The site on this Metallopeptidase family protein from Eubacteriales posed a mixed chemical problem. A strand offering backbone hydrogen bonds lay beside a helix bearing both acidic and nonpolar side chains, with aromatic residues on a nearby loop.

Target sequence: MVDFDQFCQIAEEINAELPASFFKELNGGVQADPNRKVHPKSVGDELVIMGEYHRDYYFGRYIVLYYGSFLQVYGNAPEEVWRRQLDHTIRHEFRHHLESLAGERDLEIEDAVRLAQYQDRYRGEF

Starting nanobody: QVQLVESGGGLVQAGGSLRLSCAASGFTFSDSSSYWYRQAPGKEREWVAAIIGDDGIMRYADSVKGRFTISRDNAKNTVYLQMNSLKPEDTAVYYCNVKFRGSAGLIRFYWGQGTQVTVSA

In silico complex, binder last:
């Protein structure tokens, strides 16, 4: 059974194998939470969230991994299973991060265009 | 071994004040970022306030800005949440949370057991 310290060590080993570019603008890092997170649409406690990607106005961009969720799903599994699933989860959340960075550039351009169009419209009325 | 113990919760009337404390052992707050979260029945845990890093940068959720103040006393190894102008919607279990930077971009969470705050109309 993998405990929280081992979970964090495995996550560190996986992170160390990722390209450094994956961490660009991930100012909040990869956060390991000992708690589980029950999915909002779960019936009872059966459906849990393993990891999340967040973009927060206050904390910026970060990934959360839920040890309690892994424990619920994989508690009796060998460490190799935990490692494989943690690797999958980490890479999945980084995909969201990389997609968000690409979309952020598009949103910044779109917002600038929208602001300019707004200002032009009301400048004519003033 | 990292341990966080919250205290200071209780029952208070709307408009009142409470001061929550989070005492730590097994680490030093000046080396970490400290957070207050809260969870009301049937709701997800939500962030309330943070005091970040060695320079002690403070952040607040919009719902509490101007009413709550986070602070840190390094001599007592304690983080505080001063809650003023309390509203019934502030009723929740309040949790102390600390995040430690590990290696390879990993950050580890530690949570306290929580302290109940109840604000009556």
């Amino acid at each position: 059974m993998v405990d929280f310290d081992q979970f964090c060590q495995i996550a560190e080993e996986i992170n160390a194998e990722l390209p450094a570019s994956f961490f660009k603008e991930l100012n909040g890092g990869v956060q390991a939470d000992p708690n589980r997170k029950v999915h909002p649409k779960s019936v009872g406690d059966e459906l849990v969230i393993m990891g999340e990607y967040h973009r927060d106005y206050y904390f910026g961009r970060y990934i959360v991994l839920y040890y309690g969720s892994f424990l619920q799903v994989y508690g009796n599994a060998p460490e190799e299973v935990w490692r494989r699933q943690l690797d999958h989860t980490i890479r999945h959340e980084f995909r969201h991060h990389l997609e968000s960075l690409a979309g952020e550039r598009d949103l910044e351009i779109e917002d600038a265009v929208r602001l300019a169009q707004y200002q032009d419209r009301y400048r004519g009325e003033f | 071994q990292v341990q966080l113990v919250e205290s200071g919760g209780g029952l208070v009337q709307a408009g009142g004040s409470l001061r929550l404390s989070c005492a730590a052992s097994g680490f030093t707050f000046s080396d970490s970022s400290s957070y207050w979260y809260r969870q009301a029945p049937g709701k997800e845990r939500e962030w309330v306030a943070a005091i970040i890093g060695d320079d002690g940068i403070m952040r607040y959720a919009d719902s509490v800005k101007g009413r709550f103040t986070i602070s840190r006393d390094n001599a007592k190894n304690t983080v505080y949440l001063q809650m003023n102008s309390l509203k019934p919607e502030d009723t929740a279990v309040y949790y102390c949370n600390v995040k430690f930077r590990g290696s390879a971009g990993l950050i580890r969470f530690y949570w306290g057991q929580g302290t109940q705050v109840t604000v009556s109309a």

All structures were predicted, and the binding outcomes were computed from them rather than measured. Numbering ran sequentially along each chain, not by an antibody scheme.

In the starting design, the first baseline, the binder's CDR3 paired with target strand residues V30 and A32 and reached across to the helix. Its framework residue W47 rested against target Y58 and F59.

K99H/I107V, in CDR3, was a better predicted binder and became the baseline. Binder position 99 still only grazed target Q31, while V107 kept isoleucine's packing against Q31 and backbone bonds to V30 and A32. Elsewhere, binder I52 met target F59, and binder R101 hydrogen-bonded to the backbone of target N27. A small repositioning may have helped, but neither mutation could be credited alone.

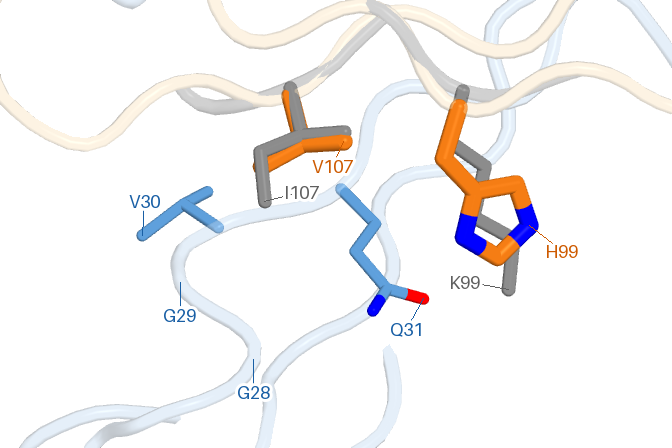
K99H/I107V beside target G28, G29, V30 and Q31, with old side chains gray, new ones orange and target residues blue. Each close-up shows one of several predicted models, with close polar atoms joined by dashes; some don't hold up in repeat predictions, and the text doesn't count them.

S103P/L106I gave a large predicted loss and was dropped. Binder S103 had hydrogen-bonded to target E12 through both backbone and side chain, and L106 had packed against target C8, E12 and V30. The variant could not be placed reliably. Proline lacks both of serine's donors, a possible cause, although isoleucine's different branching could also have mattered.

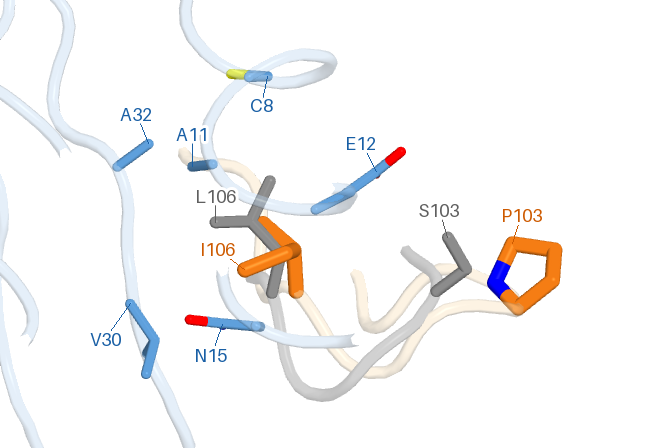
S103P/L106I with target C8, E12, N15 and V30.

F109W was predicted to be neutral and was not kept. The indole preserved phenylalanine's contacts along target Q31, A32 and D33, adding a hydrogen bond to Q31 and packing against V64. These extra contacts brought no evident benefit.

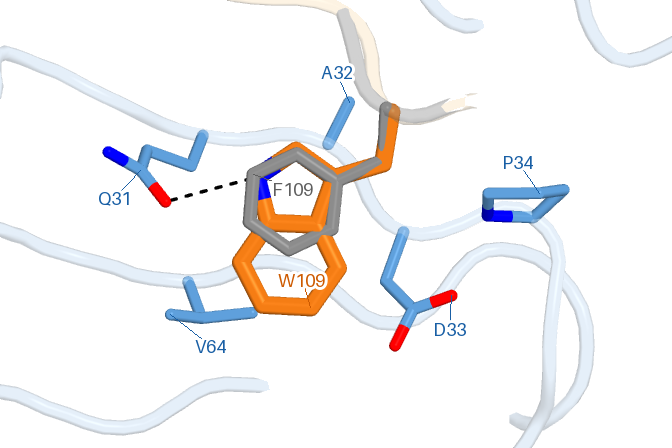
F109W near target Q31, A32, D33 and V64.

I52W/R108T was a far poorer predicted binder, leaving the baseline unchanged. In CDR2, I52 had touched target F59, while binder R108 had formed salt bridges with target D5 and E12. No dependable complex emerged. Lost charge pairing, crowding by tryptophan, or both could have been responsible.

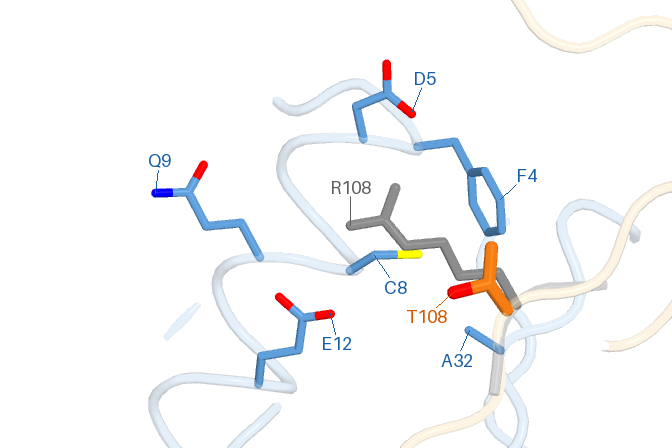
R108T, overlaid on the earlier pose, with target D5, C8 and E12.

S103R/F109W produced a predicted gain and was carried forward. Binder R103 kept the backbone bond to target E12 and now packed against it and formed a salt bridge. W109 repeated its earlier contacts, while binder R101 lost its bond to target N27. Because F109W alone had been neutral, the gain pointed to arginine complementing the acidic helix, perhaps with help from tryptophan.

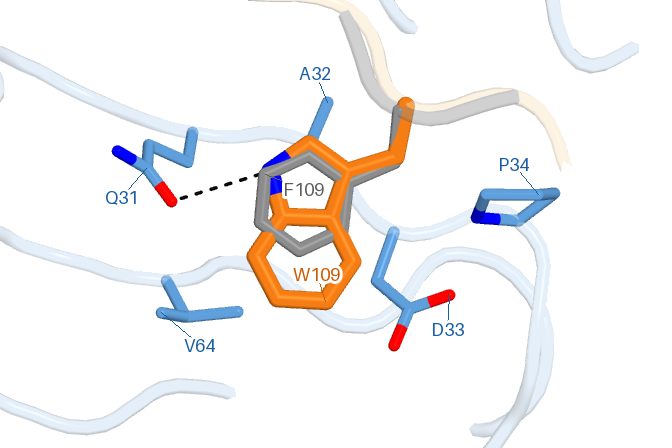
F109W alongside target Q31, D33, P34 and V64.

G102D/R103Y was predicted to be strongly deleterious and was discarded. Binder G102 had lain at the fringe of target E12, the salt-bridge partner of R103. The variant's binding mode was uncertain, but removing a positive charge and adding a negative one near this glutamate plausibly caused repulsion.

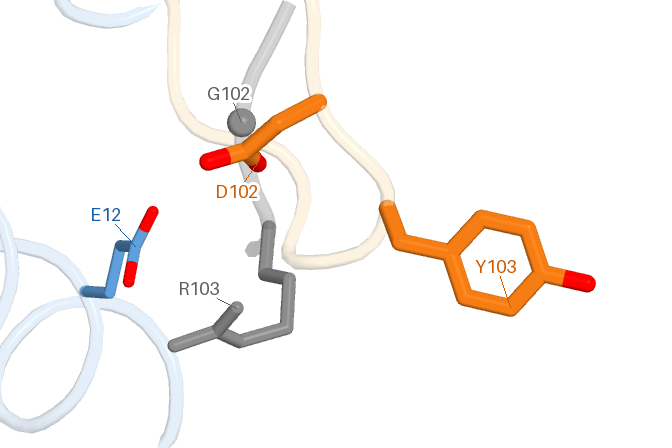
G102D/R103Y, superimposed on the earlier pose, beside target E12.

G105N made a better predicted binder, which became the baseline. Binder N105 retained glycine's backbone pairing with target V30 and added side-chain packing against F23. The bond from binder R101 to target N27 returned, although R103 lost its backbone bond to target E12 and A104 its packing on target N15 and A16. Reaching F23 may have helped outweigh those losses.

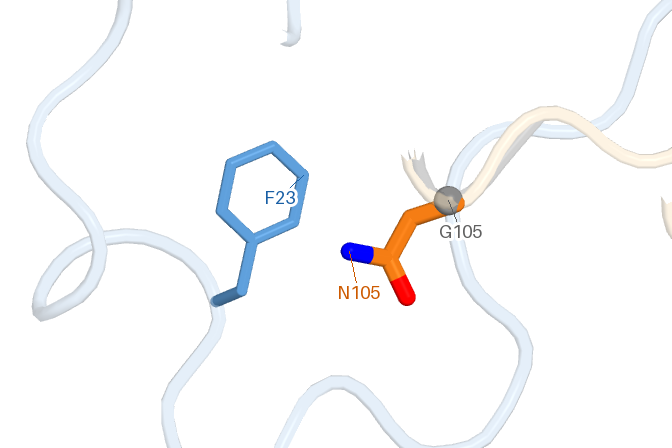
G105N next to target F23.

I52S/L106G brought a large predicted loss and was rejected. Binder I52 had covered target F59, and L106 had nestled among target C8, A11, E12 and V30. With both hydrophobic side chains gone, no convincing pose was found. Reduced nonpolar burial seemed the likely cause, though each position's share was unknown.

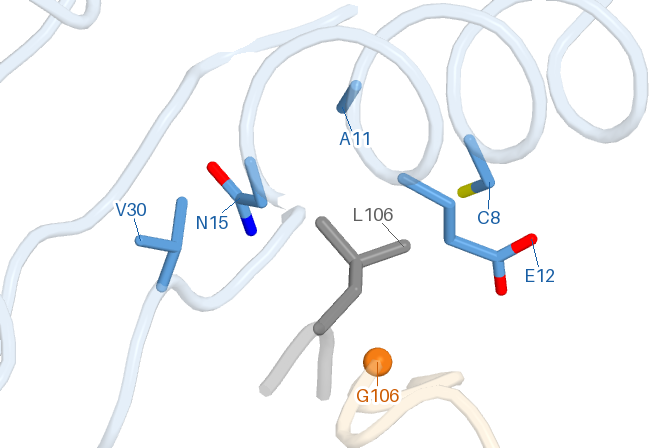
L106G, laid onto the earlier pose, with target C8, A11, E12 and V30.

L106I/V107Y left predicted binding about level, so the baseline stood. Binder I106 exchanged target C8 for N15 while keeping A11, E12 and V30, and Y107 made the same strand contacts as valine. Elsewhere, hydrogen bonds to target Y58, Q31 and E12 appeared, and the one to N27 disappeared. Isoleucine's tolerance here suggested that proline had been the greater problem in S103P/L106I.

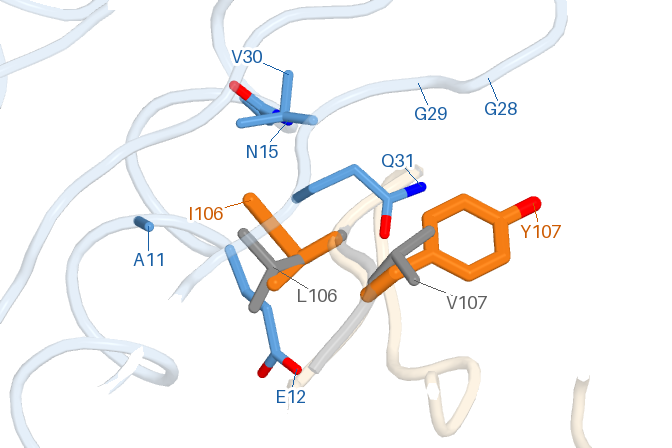
L106I/V107Y with target A11, E12, N15, V30 and Q31.

A104N/W109M was predicted to be beneficial and was adopted. Binder N104 kept alanine's contacts with target E12 and N15, adding a hydrogen bond to the E12 backbone and packing against A16. M109 still lay along the target strand but gave up the Q31 hydrogen bond and the V64 contact. Binder framework residue D62 also bonded to target Y58. Closer engagement of the helix was a plausible explanation, but neither mutation was tested alone.

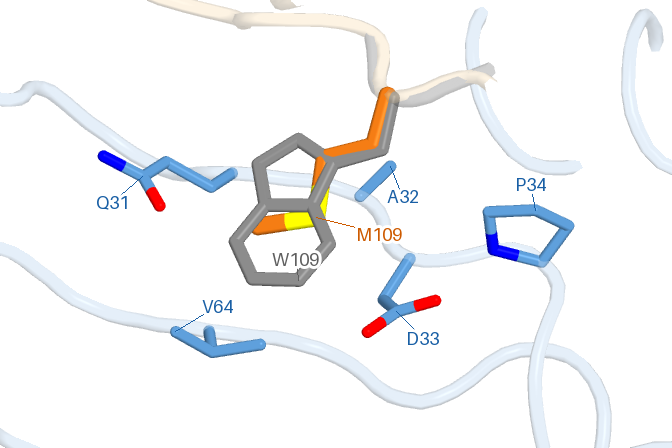
W109M against target Q31, A32, D33 and V64.

N105G/M109F led to a large predicted loss and was not retained. Both restored starting residues kept their backbone pairing, and F109 packed much as methionine had. However, binder position 105 lost target F23, R101 lost target N27, and L106 lost target A11. This agreed with the earlier benefit of G105N, without excluding a cost from phenylalanine.

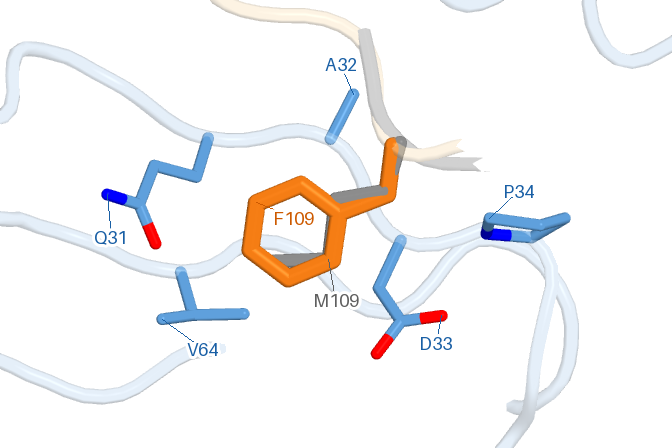
M109F beside target Q31, A32 and D33.

R108A yielded a far poorer predicted binder and was set aside. Binder R108 had bridged target D5 and E12 while leaning on C8, and alanine left the complex without a reliable arrangement. This single mutation implied that arginine's charge, reach or both were central to holding the helix.

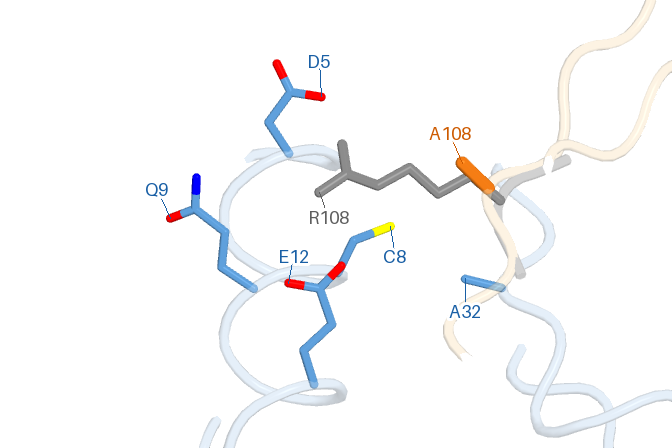
R108A, overlaid on the earlier pose, with target D5, C8, Q9 and E12.

V107P was predicted to be highly deleterious, and the baseline was kept. Binder V107 had paired through its backbone with target V30 and A32, whereas the variant had no trustworthy pose. Isoleucine, valine and tyrosine had all supported that pairing, so proline probably broke it through its missing amide hydrogen and constrained ring.

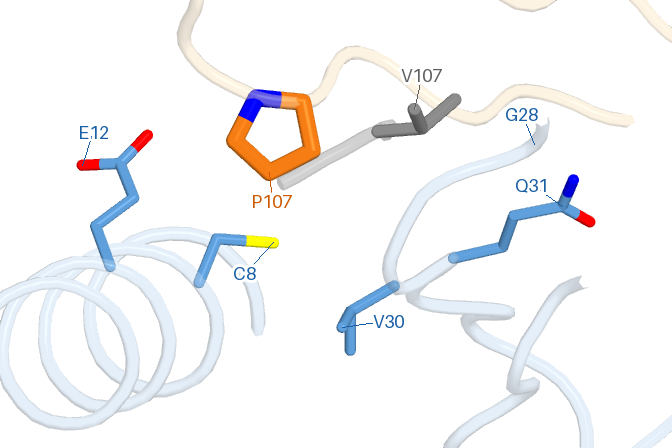
V107P, placed on the earlier pose, near target G28, V30 and Q31.

R103K/Y110F made no appreciable predicted difference and was not adopted. Binder K103 packed against target E12, as R103 did in this baseline, where it no longer formed a salt bridge. Binder Y110 had only brushed target F4, and F110 had no consistent partner. Both conservative changes appeared tolerated, despite loss of the bond between binder D62 and target Y58.

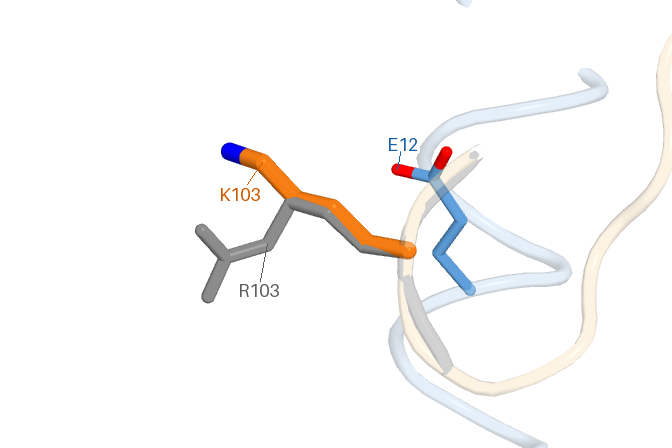
R103K next to target E12.

L106E/M109W caused a large predicted loss and was discarded. Binder L106 had sat among target C8, A11, E12, V30 and A32, with M109 along the strand. The variant's placement was unresolved. Since earlier baselines had accommodated W109, the likelier cause was a carboxylate forced into a largely nonpolar patch beside target E12.

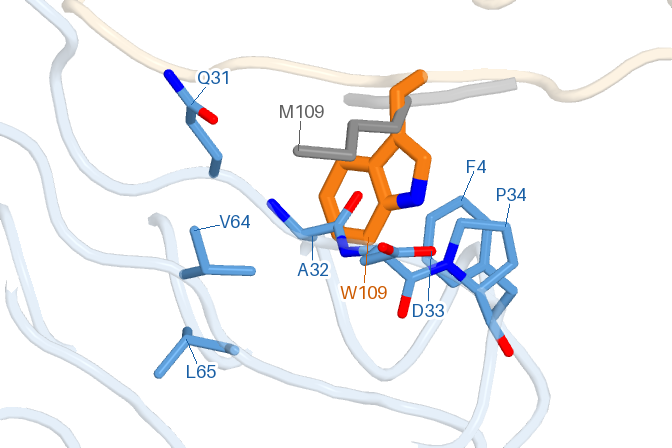
M109W, superimposed on the earlier pose, with target Q31, D33, P34 and V64.

The best design combined K99H/S103R/A104N/G105N/I107V/F109M. It was a far better predicted binder than the start, with a confidently modelled interface.

Final sequence: QVQLVESGGGLVQAGGSLRLSCAASGFTFSDSSSYWYRQAPGKEREWVAAIIGDDGIMRYADSVKGRFTISRDNAKNTVYLQMNSLKPEDTAVYYCNVHFRGRNNLVRMYWGQGTQVTVSA

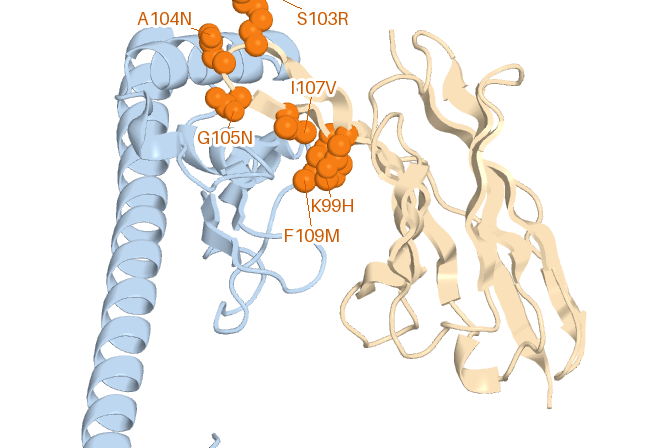
The final complex, with the target pale blue, the binder pale orange and side chains that differ from the start as orange spheres.

Overall, the predictions favored a CDR3 that paired with target V30 and A32 through the backbones of binder positions 105, 107 and 109. They favored an aliphatic side chain at 106, between helix and strand, and arginine at 108 to meet target D5 and E12. Asparagine suited 105, reaching target F23, and either arginine or lysine suited 103. Binder N104 and M109 were favored as a pair, although 109 also accepted aromatic rings and 107 accepted varied sizes. Outside CDR3, binder Y35, W47, A50 and I52 gathered around target F59, and binder W111 met target D33 and P34.

The predictions disfavored proline at 107 and truncation of R108. On the less direct evidence of paired mutations, they also disfavored glycine or glutamate at 106, proline at 103, and a shift toward negative charge near target E12.